Biochemist: The target is a bacterial GIY-YIG domain-containing protein, with this sequence: MARWFCYLLECADGSLYTGITPALERRVRRHNDGSASKYTRARRPVRLVWAEPWPDRASASRREWHVKRLPRVAKRTLALRGAETR

The starting nanobody, numbered sequentially along its chain, is: QVQLVESGGGLVQPGGSLRLSCAASGFTLSDYDMGWFRQDPGKEREFVAALSSSGRRTAYADSVKGRFTISRDNAKNTLYLQMNNPKPEDTAVYYCARFLVNTIYYDTGLVDYWGQGTQVTVSS

In silico complex, binder last:
């Protein structure tokens, strides 16, 4: 079965964009070439700062809904868990 | 242009040792989380070991923990896998991998570059 990801991008203005995709590398390229969303097109370059695998699109979508509603500090905390802070 | 080139594979006896190398070019190895995966014919690649960009965190598949050690040499821009006490079930093609993002999820969909692979065969 296809794997889905819920992800966060850091935009050039420091804002965070939440999305889902079955293909992370392609999706990030589409954001940076301006063909993915109006929000990120205006705030390029963007970089991937967090991603989380999910078994299907429905579960990734439920996670996306939750992550979008997190305060900025909580979204930053998700990104930091993937990076060593010390 | 990003490249990962594995070497050091070959035939090894059970209980012996082998060290795999992955020479990276086109990027600085220590800027990325890096890993090793392996693959049997007809199967999906499976996680073996990972090293965080800082070098302070390592992770291992349960099947290799205590026997394999991931490390790197930043001056040589090279990642290593030390394989001690290999077993016949460790026979596989071994791949060096660069992760798209710093992660604790060692999923192949989070890999943006793979090496060509090096065969390791553990004789019975």

Structural biologist: Nothing here is measured in a lab: the structures are predicted, and each effect is judged by the prediction's interface score.

Biochemist: What does N102→H do, in the binder's CDR3?

Structural biologist: N102 rests against the target's G82 and A83. With histidine, predicted affinity is higher, and this mutant becomes the incumbent, the design to beat. The neighbours stay the same, so contacts alone don't explain the gain, though a flat ring may cover these small residues better.

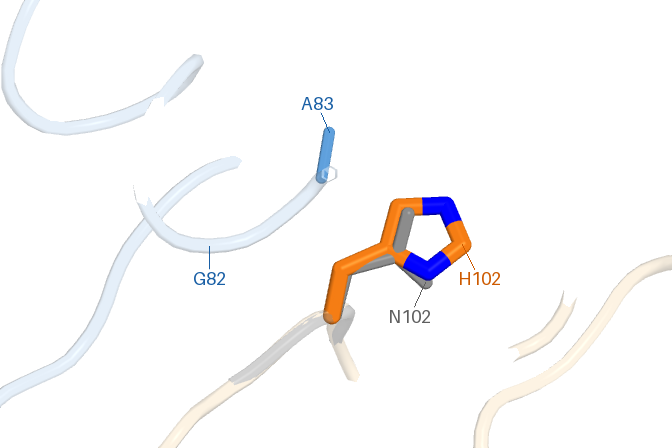
N102→H beside target G82 and A83, with the old side chain gray, the new one orange and target residues blue. These views use one predicted model apiece and draw its polar contacts as dashes; only those that persist from model to model count as bonds in the text.

Biochemist: And H102→N together with Y105→G?

Structural biologist: H102 covers target G82 and A83, while Y105, also in CDR3, hydrogen-bonds to target E52 and lies against E52 and P53. The mutant scores far below the incumbent, with no reliable placement on the target. Stripping away the tyrosine's ring and hydroxyl is probably costly, but the histidine goes too.

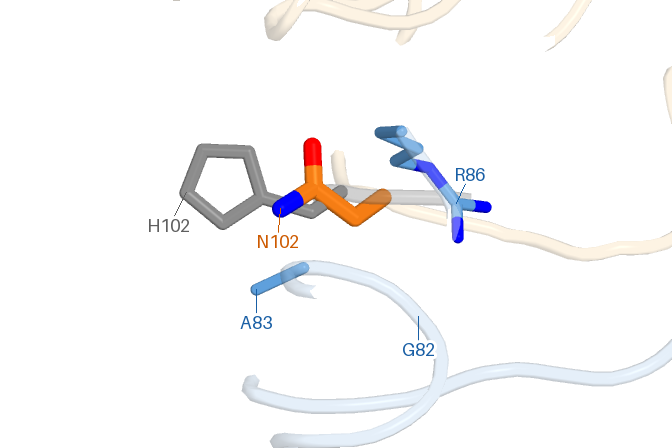
H102→N near target G82, A83 and R86.

Biochemist: What about S54→G with D112→Q?

Structural biologist: In CDR2, S54 hydrogen-bonds to target E84; in CDR3, D112 only grazes target E25. This pair outperforms in silico and is carried forward. G54 has no lasting contact, whereas Q112 lies against E25 and hydrogen-bonds to it. Trading a repelling carboxylate for a longer, neutral donor plausibly helps, although neither swap is tested alone.

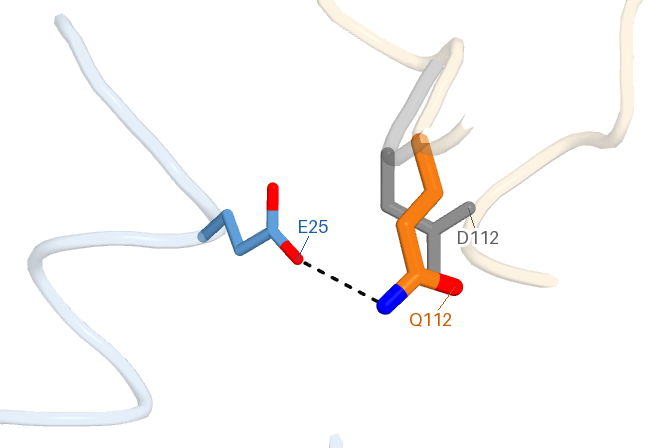
D112→Q beside target E25.

Biochemist: How does R57→N fare, in CDR2?

Structural biologist: R57 hydrogen-bonds to the backbone of target G82. Predicted affinity is lower with asparagine, so arginine stays. N57 bonds to the backbone of target T85 instead and leans on R86. Arginine's reach and charge may suit this end of the target better.

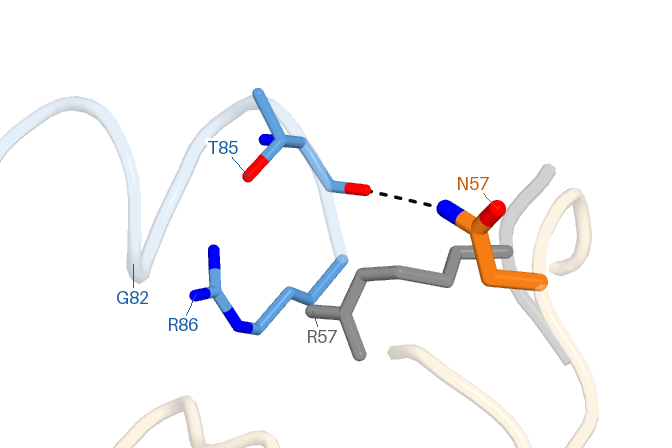
R57→N among target G82, T85 and R86.

Biochemist: Suppose G55→Q comes with L110→F.

Structural biologist: G55 in CDR2 has no persistent partner, and L110 in CDR3 nestles against target F5 and L24. The result is far inferior by the score. Q55 skims target R86, and F110 extends its contacts to A51, E52 and P53. Binder R56 gains a backbone hydrogen bond with R86, but the bonds from Y105 to target E52 and Q112 to target E25 disappear. The larger ring may displace its neighbours, though Q55 could contribute.

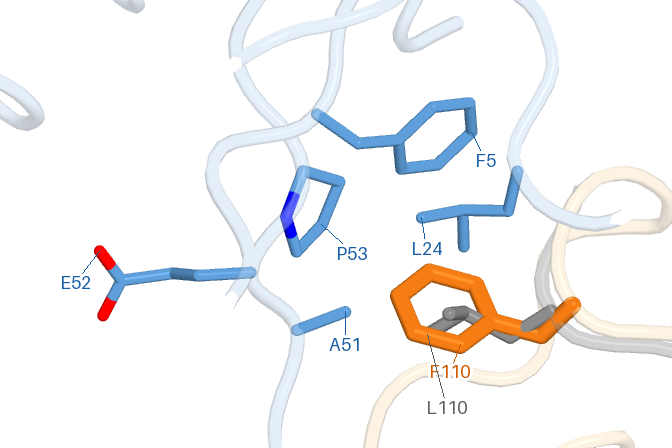
L110→F with target F5, L24, A51, E52 and P53.

Biochemist: What if R57→N is paired with I104→V?

Structural biologist: R57 has its bond to the target's G82 backbone, and I104 in CDR3 just brushes target R81. This mutant underperforms in silico. Both new residues touch target T85, binder N57 and S52 hydrogen-bond to its backbone, and H102 reaches target R86. These additions apparently fail to make up for the arginine.

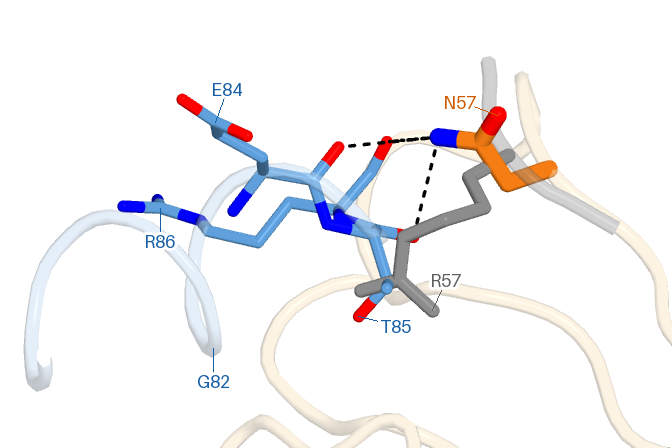
R57→N with target G82, E84, T85 and R86.

Biochemist: And S52→G by itself?

Structural biologist: In the incumbent, this CDR2 serine makes only glancing contact with target R86. Predicted affinity is essentially unchanged, and the swap is not kept. G52 is just as lightly engaged, now with target E84, so the hydroxyl seems dispensable.

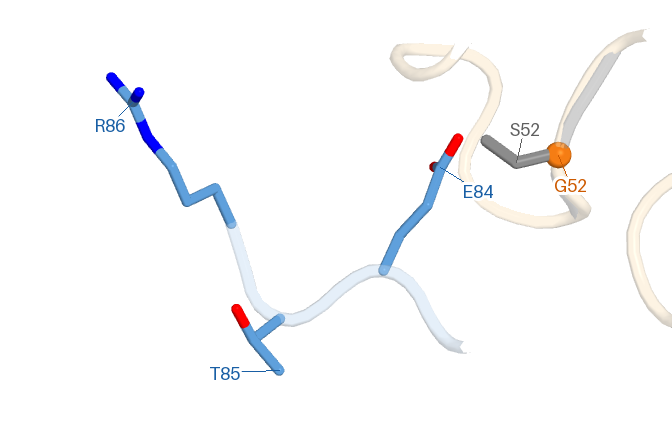
S52→G near target E84, T85 and R86.

Biochemist: Take R56→Q with V101→R.

Structural biologist: R56 in CDR2 lies along target R86 and hydrogen-bonds to its backbone. V101 in CDR3 sits against L48 and V49 on a target strand. Together the swaps score far below the incumbent, and the complex has no dependable arrangement. A long, charged side chain probably fits that hydrophobic patch poorly, but losing R56 may matter too.

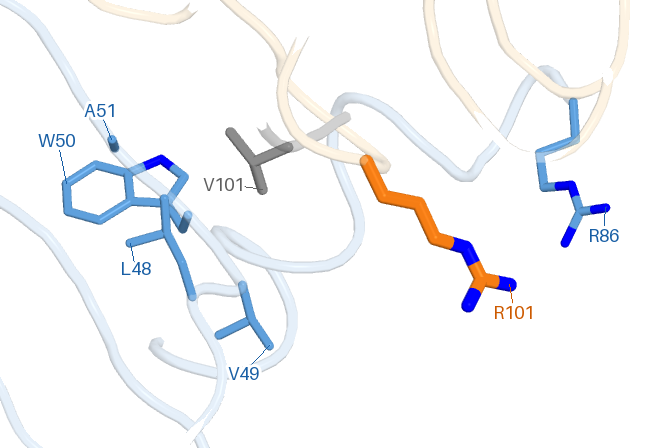
V101→R laid onto the incumbent's pose, with target L48, V49, W50, A51 and R86.

Biochemist: How about G55→N and Y105→H?

Structural biologist: G55 holds no regular contact; Y105 lies against target E52 and P53 and bonds to E52. Predicted affinity is lower. N55 finds no partner either, and H105 keeps both neighbours but loses the hydrogen bond. The shorter ring probably cannot reach as the tyrosine hydroxyl does, although a cost from replacing the glycine remains possible.

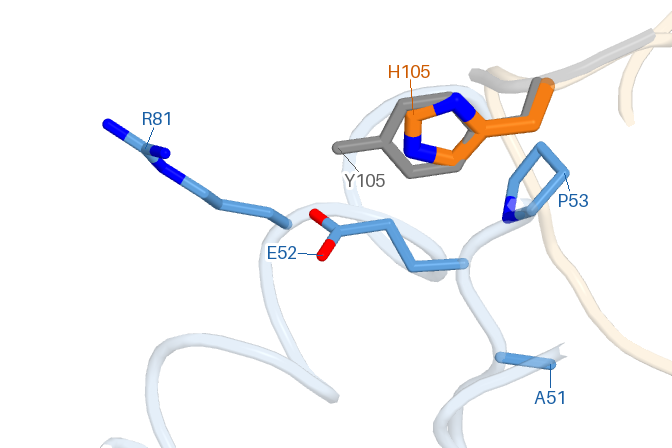
Y105→H with target A51, E52, P53 and R81.

Biochemist: What happens with H102→N plus Q112→D?

Structural biologist: Both restore starting residues, replacing the histidine at target G82 and A83 and the glutamine bonded to target E25. The mutant underperforms by a wide margin in silico. N102 now touches target R86, and D112 puts a negative charge near E25. That fits the idea of repulsion there, though the reversals' effects can't be separated.

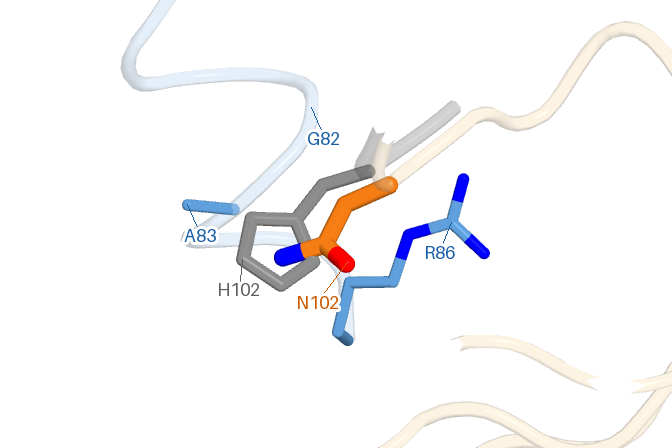
H102→N with target G82, A83 and R86.

Biochemist: And D33→H combined with S52→G?

Structural biologist: D33 in CDR1 has no consistent contact, and S52 skims target R86. This mutant is superior by the score and becomes the incumbent. H33 settles against target T85, while G52 lightly brushes T85 and R86. Binder R57 now bonds to the target's E84 backbone, and H102 leaves A83 and meets T85 and R86. Since S52→G alone is neutral, H33 is the likely source of the gain, perhaps helped by the room glycine leaves.

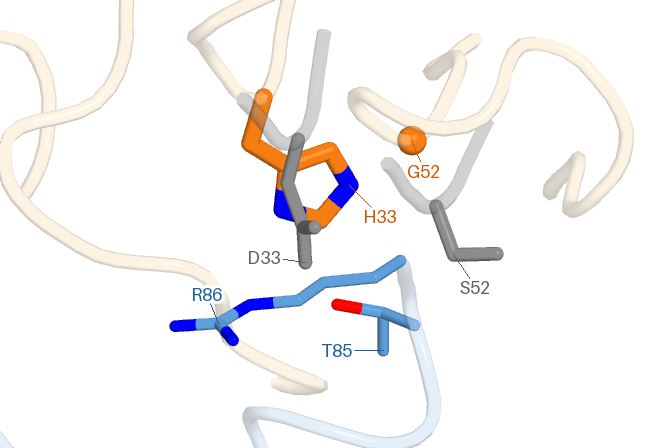
D33→H and S52→G beside target T85 and R86.

Biochemist: What does L110→Y do alone?

Structural biologist: It replaces the leucine against target F5 and L24, and predicted affinity is much lower. Y110 keeps those partners and hydrogen-bonds to the target's A51 backbone. However, Y105 loses its bond to target E52, H33 leaves target T85, and D107 leaves target F5. As with phenylalanine, an aromatic ring seems too bulky, gaining contacts at the expense of others.

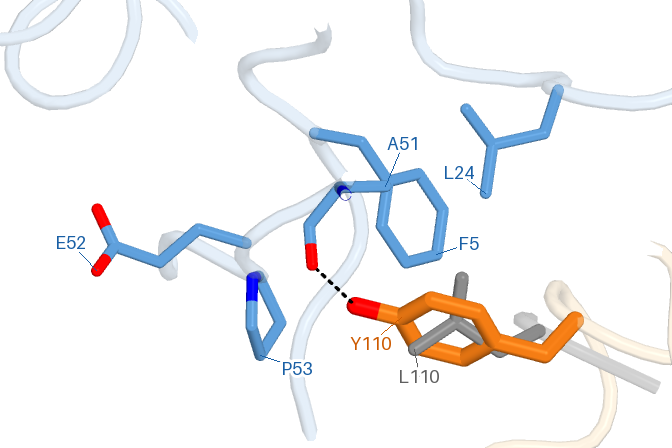
L110→Y with target F5, L24, A51, E52 and P53.

Biochemist: And Y105→I alone?

Structural biologist: That removes the ring against target E52 and P53, along with the hydroxyl bonded to E52. The mutant falls far below the incumbent's score, and its docking becomes uncertain. Hydrophobicity alone appears insufficient: branched isoleucine offers neither a flat face for the proline nor a donor for the glutamate.

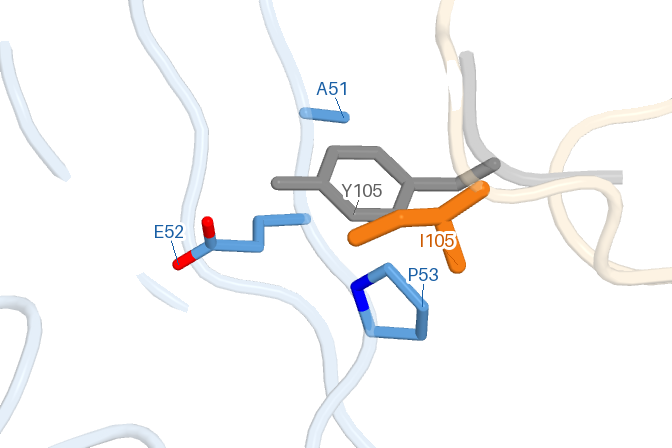
Y105→I near target A51, E52 and P53.

Biochemist: What about L100→P with Y105→Q?

Structural biologist: L100 in CDR3 lies against L24 and E25 on a target helix, and Y105 holds target E52 and P53. Predicted affinity is far lower, with no trustworthy binding geometry. Proline may distort the loop, and glutamine can donate a hydrogen bond but lacks the ring. Either could be responsible.

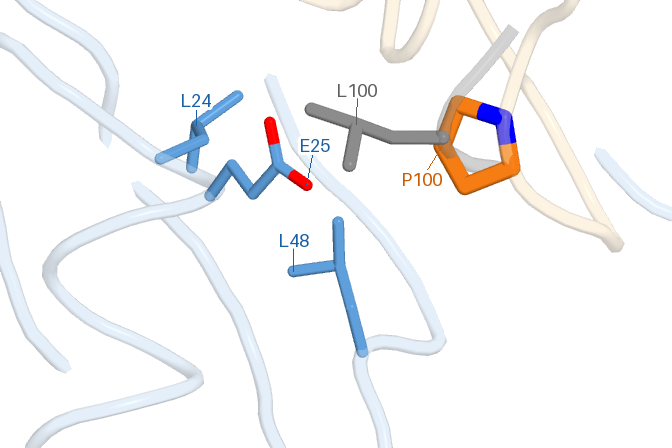
L100→P laid onto the incumbent's pose, with target L24, E25 and L48.

Biochemist: Consider G52→Q and Q112→W.

Structural biologist: G52 sits at the fringe of target T85 and R86, and Q112 bonds to target E25. By the score this pair is greatly inferior, and the prediction settles on no convincing complex. Glutamine may crowd the target's tail, or tryptophan may be too large to replace the amide beside E25.

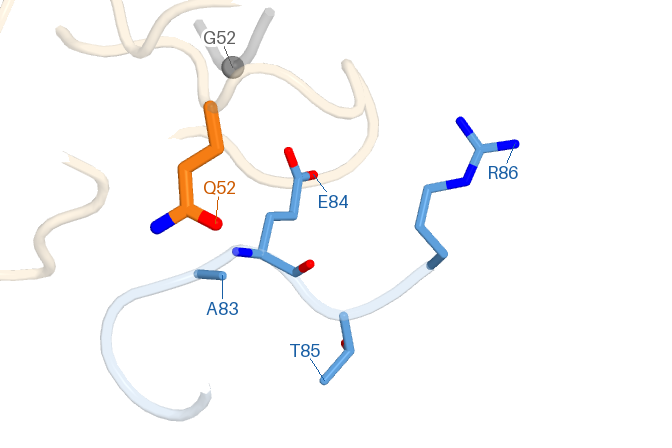
G52→Q near target A83, E84, T85 and R86.

Biochemist: How does H102→N do alongside G109→E?

Structural biologist: H102 rests on target T85 and R86, while G109 in CDR3 grazes target F5 and L24. The mutant scores far below the incumbent. The binder shifts, with N102 at target G82 and E109 against F5. R57 trades target R86 for E84, H33 loses target T85, and D107 loses target F5. A carboxylate beside a hydrophobic patch may compound the loss of histidine.

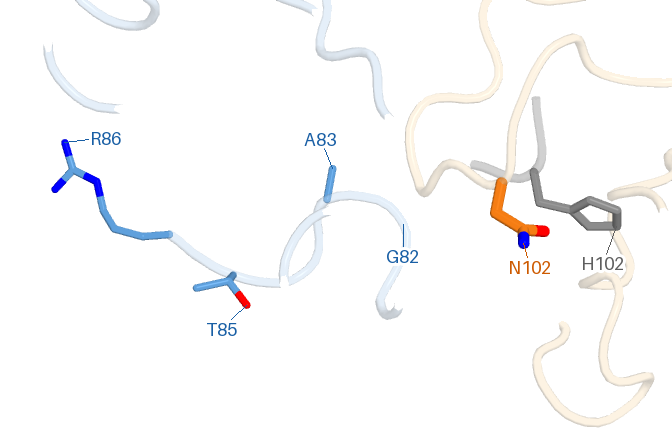
H102→N with target G82, A83, T85 and R86.

Biochemist: And G54→F with Y105→R?

Structural biologist: G54 now shares a backbone hydrogen bond with target R86, and Y105 engages target E52 and P53. The combination badly underperforms in silico, leaving the binder's position unresolved. Arginine could in principle pair with E52, but has no ring to lay against P53. Phenylalanine might also obstruct the close backbone approach at 54.

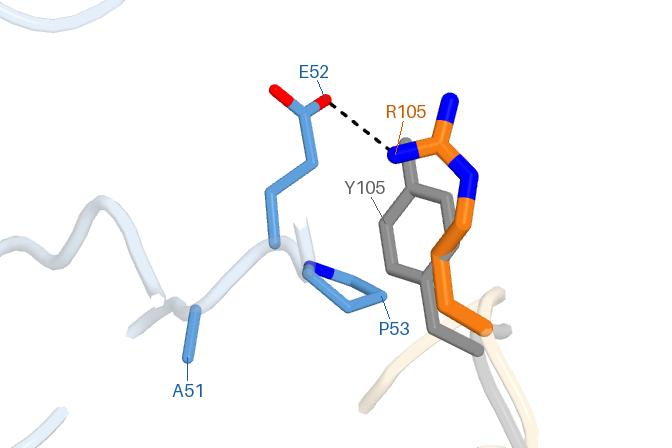
Y105→R near target A51, E52 and P53.

Biochemist: What comes of D107→Q?

Structural biologist: D107 in CDR3 forms a salt bridge with target R3 and touches R3, F5 and P53. With glutamine, predicted affinity is lower. Q107 retains only P53, and binder H102 slips off target T85. The negative charge probably matters here, since a neutral amide cannot form that ion pair.

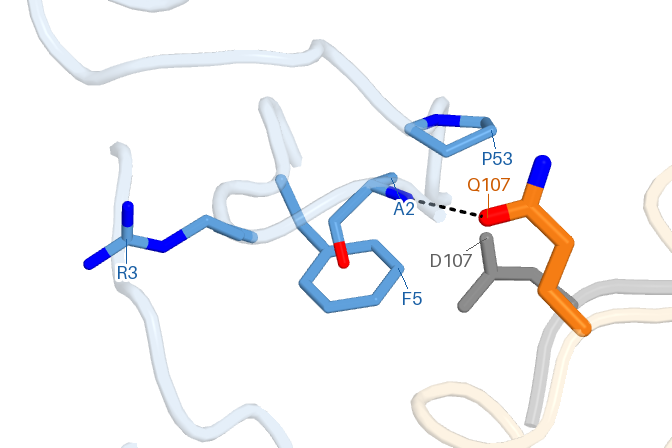
D107→Q with target A2, R3, F5 and P53.

Biochemist: And Y106→W with G109→K?

Structural biologist: Both CDR3 residues make only faint contact, Y106 with target T85 and G109 with target F5 and L24. The mutant is far inferior by the score, and no credible complex emerges. The old contacts explain little, but position 109 may tolerate neither bulk nor charge. Neither replacement there is tested alone, so that remains tentative.

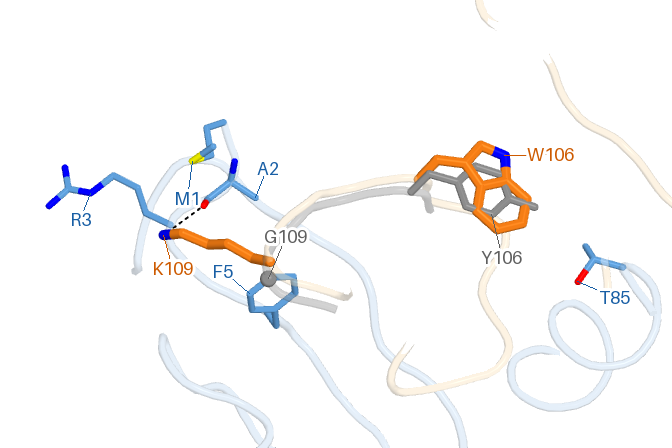
Y106→W and G109→K with target M1, A2, R3, F5 and T85.

Biochemist: Which design comes out best overall?

Structural biologist: The one carrying D33→H, S52→G, S54→G, N102→H and D112→Q. It scores far above the starting nanobody, and its interface is predicted with confidence. Its sequence is: QVQLVESGGGLVQPGGSLRLSCAASGFTLSDYHMGWFRQDPGKEREFVAALGSGGRRTAYADSVKGRFTISRDNAKNTLYLQMNNPKPEDTAVYYCARFLVHTIYYDTGLVQYWGQGTQVTVSS

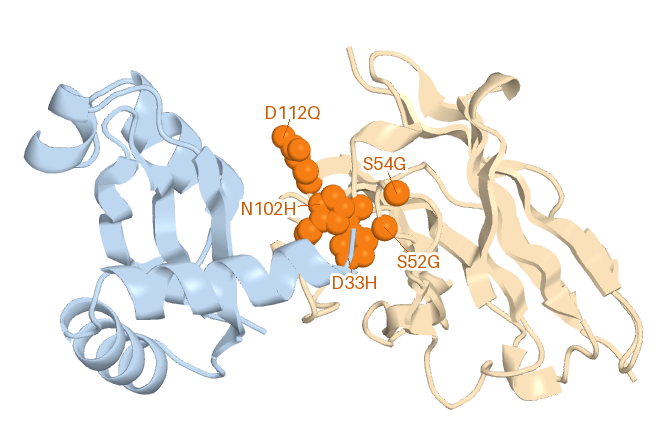
The whole final complex, with the target pale blue, the binder pale orange and side chains that differ from the start as orange spheres.

Biochemist: So what does this target want from a binder?

Structural biologist: The predictions favor a CDR3 with medium-sized aliphatic residues on the hydrophobic surface: L110 at target F5 and L24, L100 at L24 and E25, and V101 at L48 and V49. Around them, they favor tyrosine at binder 105 for target E52 and P53, a negative charge at 107 for target R3, and a neutral donor at 112 for target E25.

At the target's tail, they favor binder histidines at 33 and 102 against T85, with H102 also meeting R86, and arginine at 57 reaching the E84 backbone. Small residues appear to suit binder 52 and 54, where G54 bonds to target R86 through its backbone.

The clearest things to avoid are aromatic bulk at binder 110, replacing Y105, shortening R57 to asparagine and neutralizing D107. Paired swaps also caution against acid at 112, charge at 101 or 109, and proline at 100. Extra contacts tend not to pay in these predictions when they displace established hydrogen bonds.